The target was peptidyl-tRNA hydrolase.

Target sequence: MLDTGSLTSMAIGAGIGLIIGWITRSRLYRNVGNVSAFRTATGSSDGFFKGPKEEHKLVLVVRNDLKMSKGKIAAQCSHAAVACVAQMQISDPETLKRWLDLGQAKVVVKINDEESMLAVEKKARSLGLNTKIIRDAGRTQVAPSTRTVLGVGPAPVSVLDEVTGHLKLM

Starting nanobody, numbered sequentially along the chain: QVQLVETGGGLVQPGGSLRLSCTASGFSTKLGLLTWYRQAPGKQRELVAVIRGYSGSTNYTDSVRGRFTISRDNTKNMVYLQMNSLKPEDTAVYYCNVGETDSWGQGTQVTVSS

Folding the sequences together gives this model.
């Protein structure tokens, strides 16, 4: 059974892969499409969908303790970016569009253990940020299902800094 | 710990309106994820509406889309659910939640019947 959000399949449509507290129904949010199309046709409403021109980023949090090769890191970060885009198309397409329009900036940061990565994800989610943890498929070097990269966002830098601002760049 | 207090429920005829309010202490509505859920007797709690504090973006379950509006007032640290065109199927206890906390308020009963 899906968690508290029996809604996952039904009600709100949610970010892909989330049930409890999150929307899994992209079609349902596209019914707000009349509202979105209306807003697009009539311009911005009051700033929620046009938002400020604040810089937006996607933050990629890499498990530095795993000692992955440069190529592996690049591939895992790419997986995270693609997954975050796919999830945001469903859960918050207006923020996604803004990040895309502003140049799709990405920042890669490092973290040293799984527990810290999960704490960052939990904090991000409490602020409504999109998250995705990439797990290694188990082809080589690390155990299957190892959490390798956490994607956070895309979102305004100000809210991302609350969650990842303390992490060092790769 | 987050404390949540829901108010504004009541008995209303089909087609009527109600405005639910939620006071969230210990969590900022300005930055946080804000949600409304409902639970009908004998059923699991279901998500109704969501608003993201940092962007104001919203989403709704299909059964309420176009009829319900979630909003917040960051200066009062409050979350609202405006419910219009109410139907008997909307009868439930309504709960708010912030930040996906495990803490829940008592909820507020909404009953829609003629």
């Amino acid at each position: 059974m899906l968690d508290t959000g029996s809604l996952t399949s039904m009600a709100i449509g949610a970010g892909i892969g989330l049930i409890i507290g999150w929307i899994t129904r992209s079609r349902l949010y596209r019914n707000v499409g009349n509202v979105s199309a209306f807003r697009t046709a009539t311009g911005s409403s009051d700033g929620f969908f046009k938002g400020p021109k604040e810089e937006h980023k996607l933050v990629l949090v890499v498990r530095n303790d795993l000692k992955m090769s440069k190529g592996k890191i690049a591939a895992q970060c790419s997986h995270a970016a693609v997954a975050c885009v796919a999830q945001m198309q469903i859960s918050d397409p207006e923020t996604l569009k803004r990040w895309l329009d502003l140049g799709q900036a990405k920042v890669v940061v490092k973290i040293n253990d799984e527990e810290s990565m999960l704490a960052v994800e939990k904090k991000a989610r409490s602020l409504g940020l999109n998250t995705k943890i990439i797990r290694d498929a188990g082809r080589t070097q690390v155990a299957p299902s190892t959490r390798t990269v956490l994607g956070v966002g895309p979102a305004p830098v100000s809210v991302l800094d609350e969650v990842t601002g303390h992490l060092k760049l790769m | 710990q987050v404390q949540l207090v829901e108010t504004g429920g009541g008995l209303v005829q089909p087609g009527g309106s109600l405005r639910l309010s939620c006071t969230a202490s210990g969590f900022s509505t300005k930055l946080g994820l804000l949600t409304w859920y409902r639970q009908a007797p004998g059923k699991q709690r279901e998500l109704v509406a969501v608003i993201r504090g940092y962007s104001g973006s919203t989403n709704y379950t299909d059964s309420v889309r176009g009829r319900f509006t979630i909003s917040r007032d960051n200066t009062k640290n409050m979350v609202y659910l405006q419910m219009n065109s109410l139907k008997p199927e909307d009868t439930a206890v309504y709960y708010c939640n912030v930040g996906e906390t495990d803490s829940w308020g008592q909820g507020t009963q909404v009953t829609v019947s003629s």

All structures and binding outcomes here were predicted by computation, and none was measured in the lab.

Trial 1 made the mutation L31R in the binder's CDR1, where the leucine only grazed target residues L127 and E162. Predicted binding was essentially unchanged, so the starting design remained the baseline. R31 formed a salt bridge with E162, and a shift in pose brought binder K30 against target D46 and binder Y54 against target L127. The new charge pair may have done little more than repay the cost of shedding water.

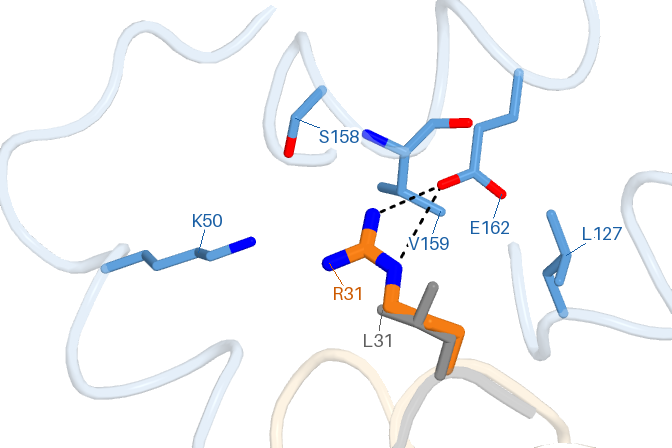
L31R, with the old side chain in gray, the new one in orange and target residues, including L127 and E162, in blue. Each close-up shows one of several predicted models, with close polar atoms joined by dashes; some don't hold up in repeat predictions, and the text doesn't count them.

Trial 2 combined L31R with G32F in CDR1 and T101N in CDR3. Like L31, G32 had made only marginal contact, in its case with target S126 and L127, while T101 had no steady partner. Predicted binding was much stronger, and all three mutations were carried forward as the new baseline.

In the shifted pose, R31 paired with target E162 and leaned on F48, while F32 lay against the helical S126 and L127. Binder Y54 also reached target F48, and binder E100 rested against its salt-bridge partner, target R125. N101 found no lasting contact. An aromatic ring could plausibly cover surface that glycine left open, but this trial did not separate its effect from the others.

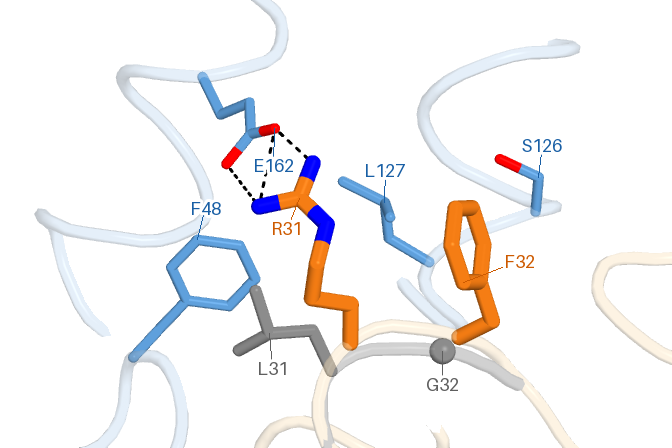
L31R and G32F beside target F48, S126, L127 and E162.

Trial 3 introduced R31S along with Y54R and N59L in CDR2. R31 had engaged target F48 and E162, Y54 had rested against F48, G128, L129, P156 and V159, and N59 had hydrogen-bonded to the S91 backbone. The modelled interface deteriorated sharply, and the mutations were dropped. No reliable pose emerged. Losing polar partners while putting a charge on a largely nonpolar patch could explain this, though the share of each mutation was unclear.

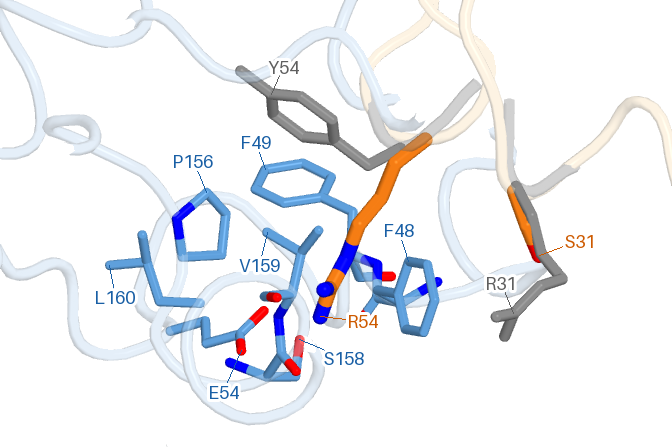
Y54R and R31S overlaid on the baseline pose, near target F48, P156 and V159.

Trial 4 changed only the binder tyrosine lying on that patch, with Y54T. Predicted binding became far weaker, and the baseline stayed. The variant could not be placed with confidence. Threonine keeps a hydroxyl, but it was probably too short to span the surface from target L129 to P156 and V159.

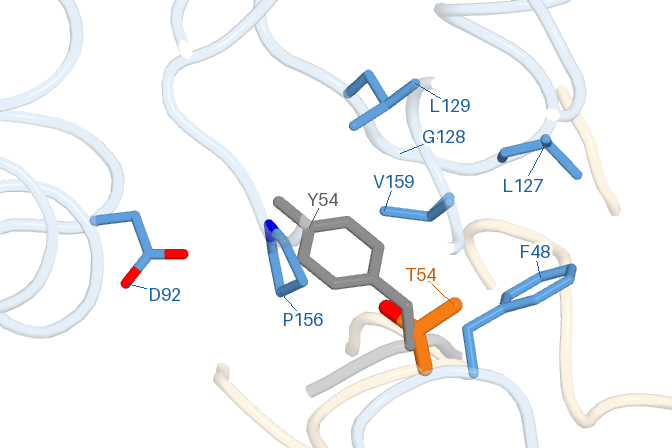
Y54T overlaid on the baseline pose, with target F48, L129, P156 and V159.

Trial 5 brought together K30G, R31F and Y54F. K30 had lain against target D46 and G47, R31 against F48 and E162, and Y54 on the nonpolar patch. The result was much weaker predicted binding, and nothing was kept. With no dependable pose, the cause was uncertain, although the mutations stripped CDR1 of its positive charges near the acidic D46 and E162 and also removed the tyrosine hydroxyl.

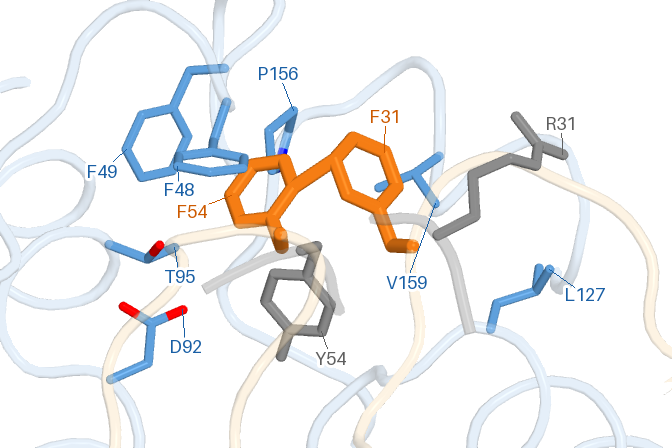
Y54F and R31F with target F48, L127, P156 and V159.

Trial 6 tested R31N, L33Q and S57V. R31 had supplied the salt bridge to target E162, L33 had made a backbone-to-backbone hydrogen bond with S126 and touched G128, and S57 had hydrogen-bonded to D92. The modelled interface deteriorated severely, leaving the baseline in place. The binder's position became uncertain. Valine cannot reproduce serine's side-chain hydrogen bond, and glutamine may have unsettled the backbone at position 33, but neither effect was isolated.

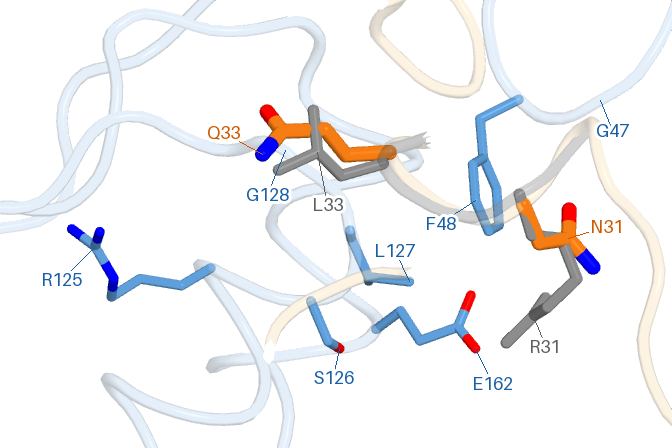
R31N and L33Q overlaid on the baseline pose, near target F48, S126, G128 and E162.

Trial 7 altered consecutive CDR1 residues with K30G, R31L and F32V. This stretch had contacted target D46, G47, F48, E162, S126 and L127. Predicted binding was weaker, so the baseline held. G30 had no steady partner, L31 touched E162 without pairing charges, and V32 only brushed S126 and L127. As the pose moved, binder Y54 lost target F48 and binder S57 lost its bond to target D92, suggesting that CDR1 helped to position CDR2.

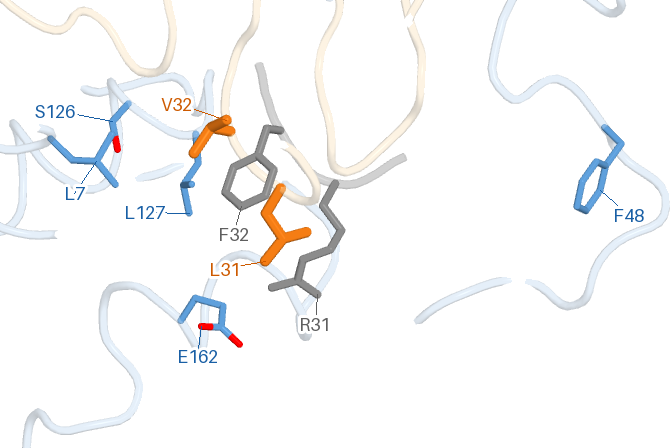
R31L and F32V beside target F48, S126, L127 and E162.

Trial 8 made the single mutation Y54I, replacing the ring that covered target L129, P156, V159 and their neighbours. Predicted binding fell far below that of the baseline, which was retained. No convincing arrangement of the complex was found. Since isoleucine is hydrophobic, greasiness alone seemed insufficient here. Like threonine, it branches close to the backbone and lacks a broad, flat face.

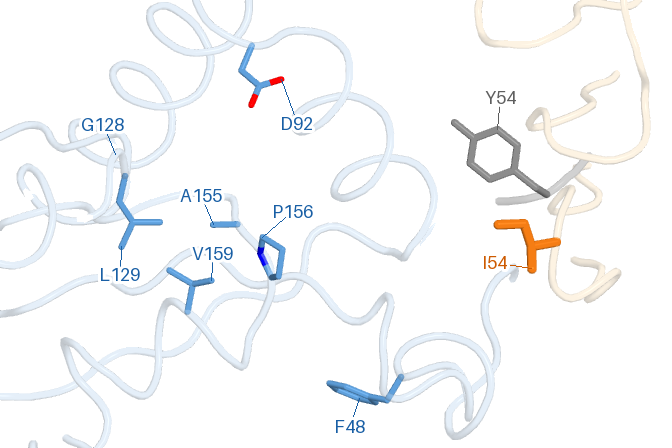
Y54I with target F48, L129, A155, P156 and V159.

Trial 9 combined R31N, F32T and Y54F, at binder positions that had engaged target F48 and E162, the S126 and L127 surface, and the nonpolar patch, respectively. The modelled interface deteriorated, and the set was discarded. In a shifted pose, N31 hydrogen-bonded to E162, T32 scarcely reached S126 and L127, and F54 contacted L127, G128, L129, P156 and V159. Phenylalanine could therefore occupy the patch, and the loss may have come more from the smaller CDR1 side chains.

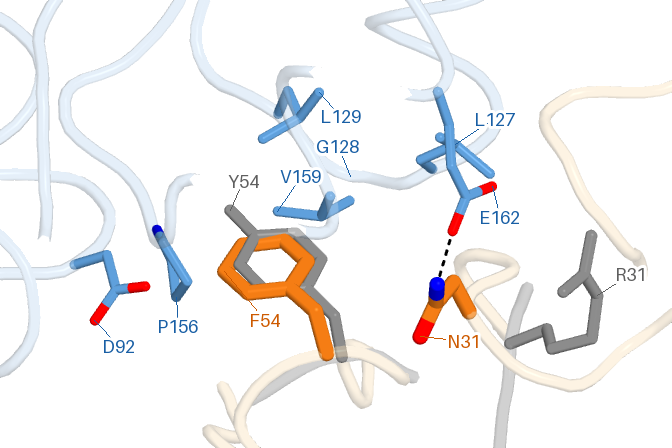
Y54F and R31N with target L127, L129, P156, V159 and E162.

Trial 10 introduced R31G, F32R and G56S. R31 had paired with target E162 and F32 had covered S126 and L127, whereas G56 in CDR2 had no regular contact. Predicted binding was far weaker, and the baseline was unchanged. The pose was too uncertain to interpret. An arginine one position along apparently could not stand in for the original charge and ring, though G56S may also have contributed.

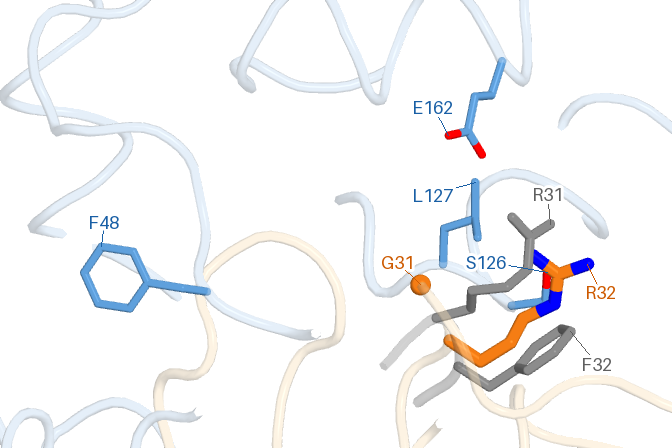
R31G and F32R near target F48, S126, L127 and E162.

Trial 11 made F32S alone, removing the ring that sat on target S126 and L127. Predicted binding weakened, and F32 was kept. Serine made only glancing contact with S126, and the pose shifted to give a salt bridge between binder R72 and target D46. That new pair did not make up the loss, which supported a role for the bulk of F32 against this helix.

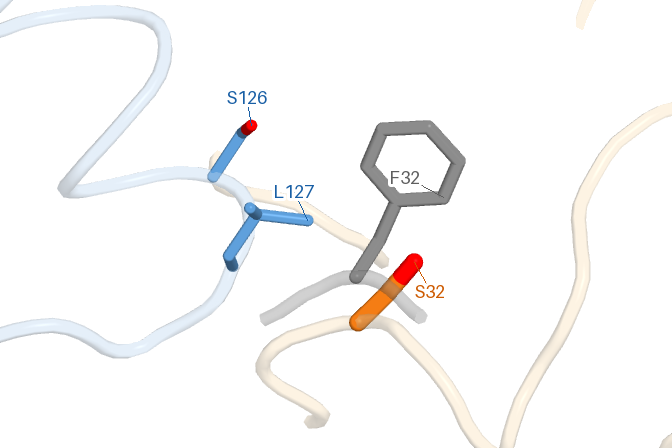
F32S beside target S126 and L127.

Trial 12 tested R31N, S57H and, in CDR3, G99A. R31 had contacted target F48 and E162, S57 had bonded to D92, and G99 had just skimmed S126. A large deterioration of the modelled interface followed, and the baseline stood. There was no trustworthy pose. Because R31N had been compatible with a defined pose in trial 9, added bulk at position 57 or 99 was a reasonable suspect.

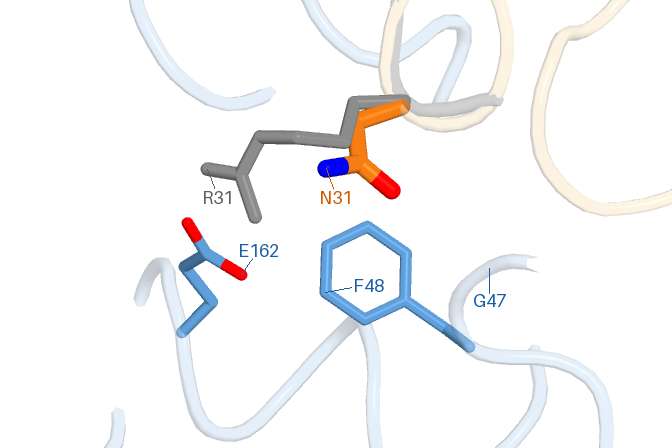
R31N overlaid on the baseline pose, with target G47, F48 and E162.

Trial 13 applied K30H, S57G and T58V. K30 had rested on target D46 and G47, S57 had bonded to D92, and T58 had no consistent partner. Predicted binding was much weaker, so none was retained. The complex had no well-defined geometry. Losing the serine hydroxyl and loosening CDR2 could have mattered, as could exchanging lysine for the mostly neutral histidine.

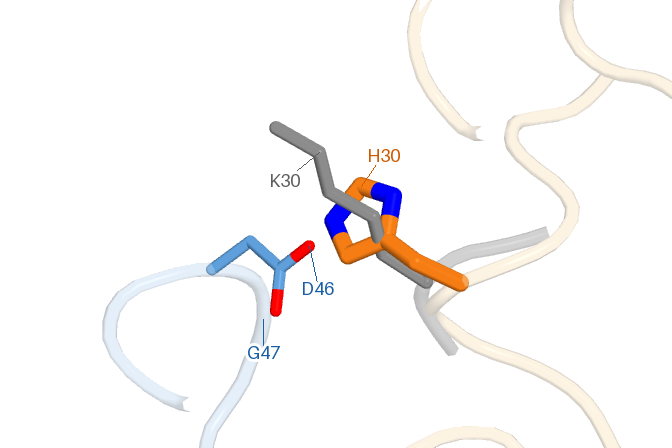
K30H overlaid on the baseline pose, beside target D46 and G47.

Trial 14 made R52Y in CDR2, where the arginine had lain against target G128 and hydrogen-bonded to its backbone. The modelled interface deteriorated greatly, and R52 stayed. The variant had no reliable placement. A rigid, neutral tyrosine probably could not match arginine's flexible reach to that backbone or its charge near target D92.

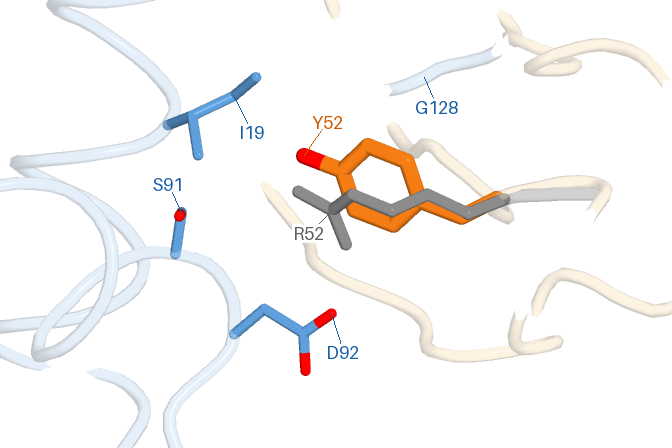
R52Y overlaid on the baseline pose, near target S91, D92 and G128.

Trial 15 combined S55P and G56P in CDR2 with D102E in CDR3. S55 had lightly touched target D92, and the other two had no persistent contacts. Predicted binding came out far weaker, and the baseline was kept. No clear pose emerged, and lost contacts did not explain the result. Consecutive prolines may have distorted the loop carrying binder R52, Y54 and S57.

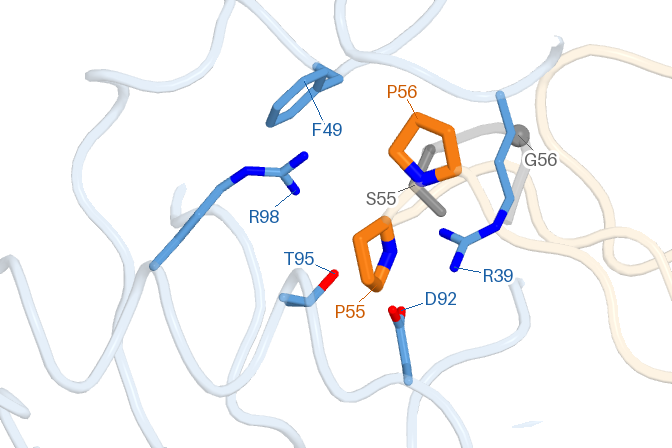
S55P and G56P overlaid on the baseline pose, near target R39, F49 and D92.

Trial 16 introduced R52Q, T58Q and G99H. R52 had bonded to the target G128 backbone, T58 had no stable contact, and G99 had grazed S126. The modelled interface deteriorated heavily, and these mutations were set aside. The binder could not be reliably positioned. Losing R52 was a plausible cause given trial 14, but crowding at position 99 or an effect of T58Q could not be excluded.

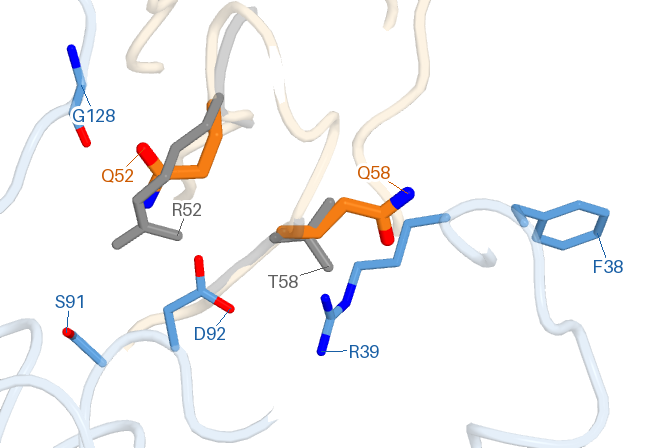
R52Q and T58Q overlaid on the baseline pose, with target F38, S91, D92 and G128.

Trial 17 made G56F, at a CDR2 glycine with no steady target contact. Predicted binding was stronger, and the mutation joined the baseline. The pose shifted, and F56 settled against target F38 on a helix. Contact between these aromatic residues probably buried nonpolar surface that glycine could not reach.

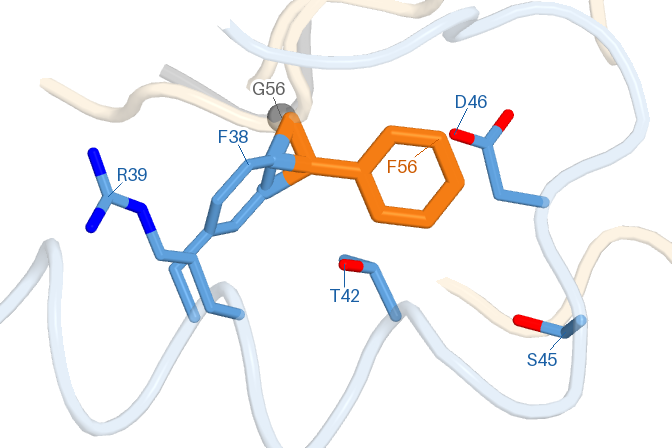
G56F with target F38, R39, T42, S45 and D46.

The best design overall came from trial 17 and carried L31R, G32F, G56F and T101N. Its predicted binding was much stronger than that of the starting nanobody, and its interface was modelled with confidence.

Final sequence: QVQLVETGGGLVQPGGSLRLSCTASGFSTKRFLLTWYRQAPGKQRELVAVIRGYSFSTNYTDSVRGRFTISRDNTKNMVYLQMNSLKPEDTAVYYCNVGENDSWGQGTQVTVSS

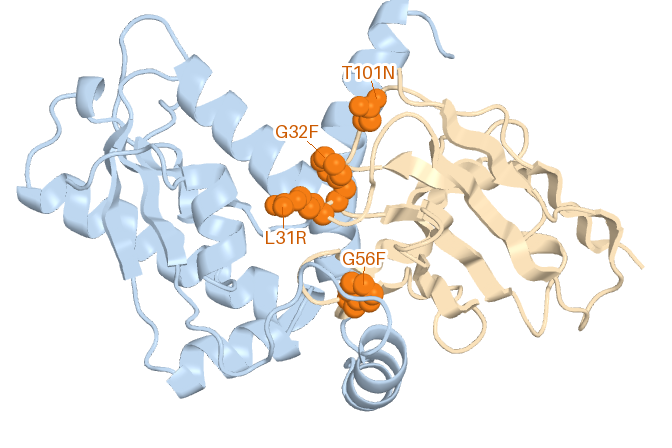
The whole final complex, with the target in pale blue, the binder in pale orange and the side chains that differ from the start as orange spheres.

Against this target, the predictions favored aromatic side chains at binder positions 32, 54 and 56. In the final model, F32 covered target S126 and L127, Y54 lay across L129, A155, P156 and V159, and F56 met F38. Single mutations supported each of these choices.

Around the rings, the favored design kept well-matched polar groups. Binder R52 hydrogen-bonded to the target S91 and G128 backbones and formed a salt bridge with D92. Binder R31 paired with target E162, although L31R brought no clear predicted gain alone. Binder S57 bonded to target D92, N59 to the I90 and S91 backbones, and the L33 backbone to that of S126, while binder E100 paired with target R125. Those four positions were never changed individually, so their separate value remained uncertain, as did that of N101.

The predictions argued against small or branched replacements for the rings at 32 and 54, and against giving up arginine at 52. More tentatively, since the evidence came from combined mutations, they favored keeping the positive charges at 30 and 31, a small hydrogen-bond donor at 57 and glycine at 99, and avoiding prolines at 55 and 56.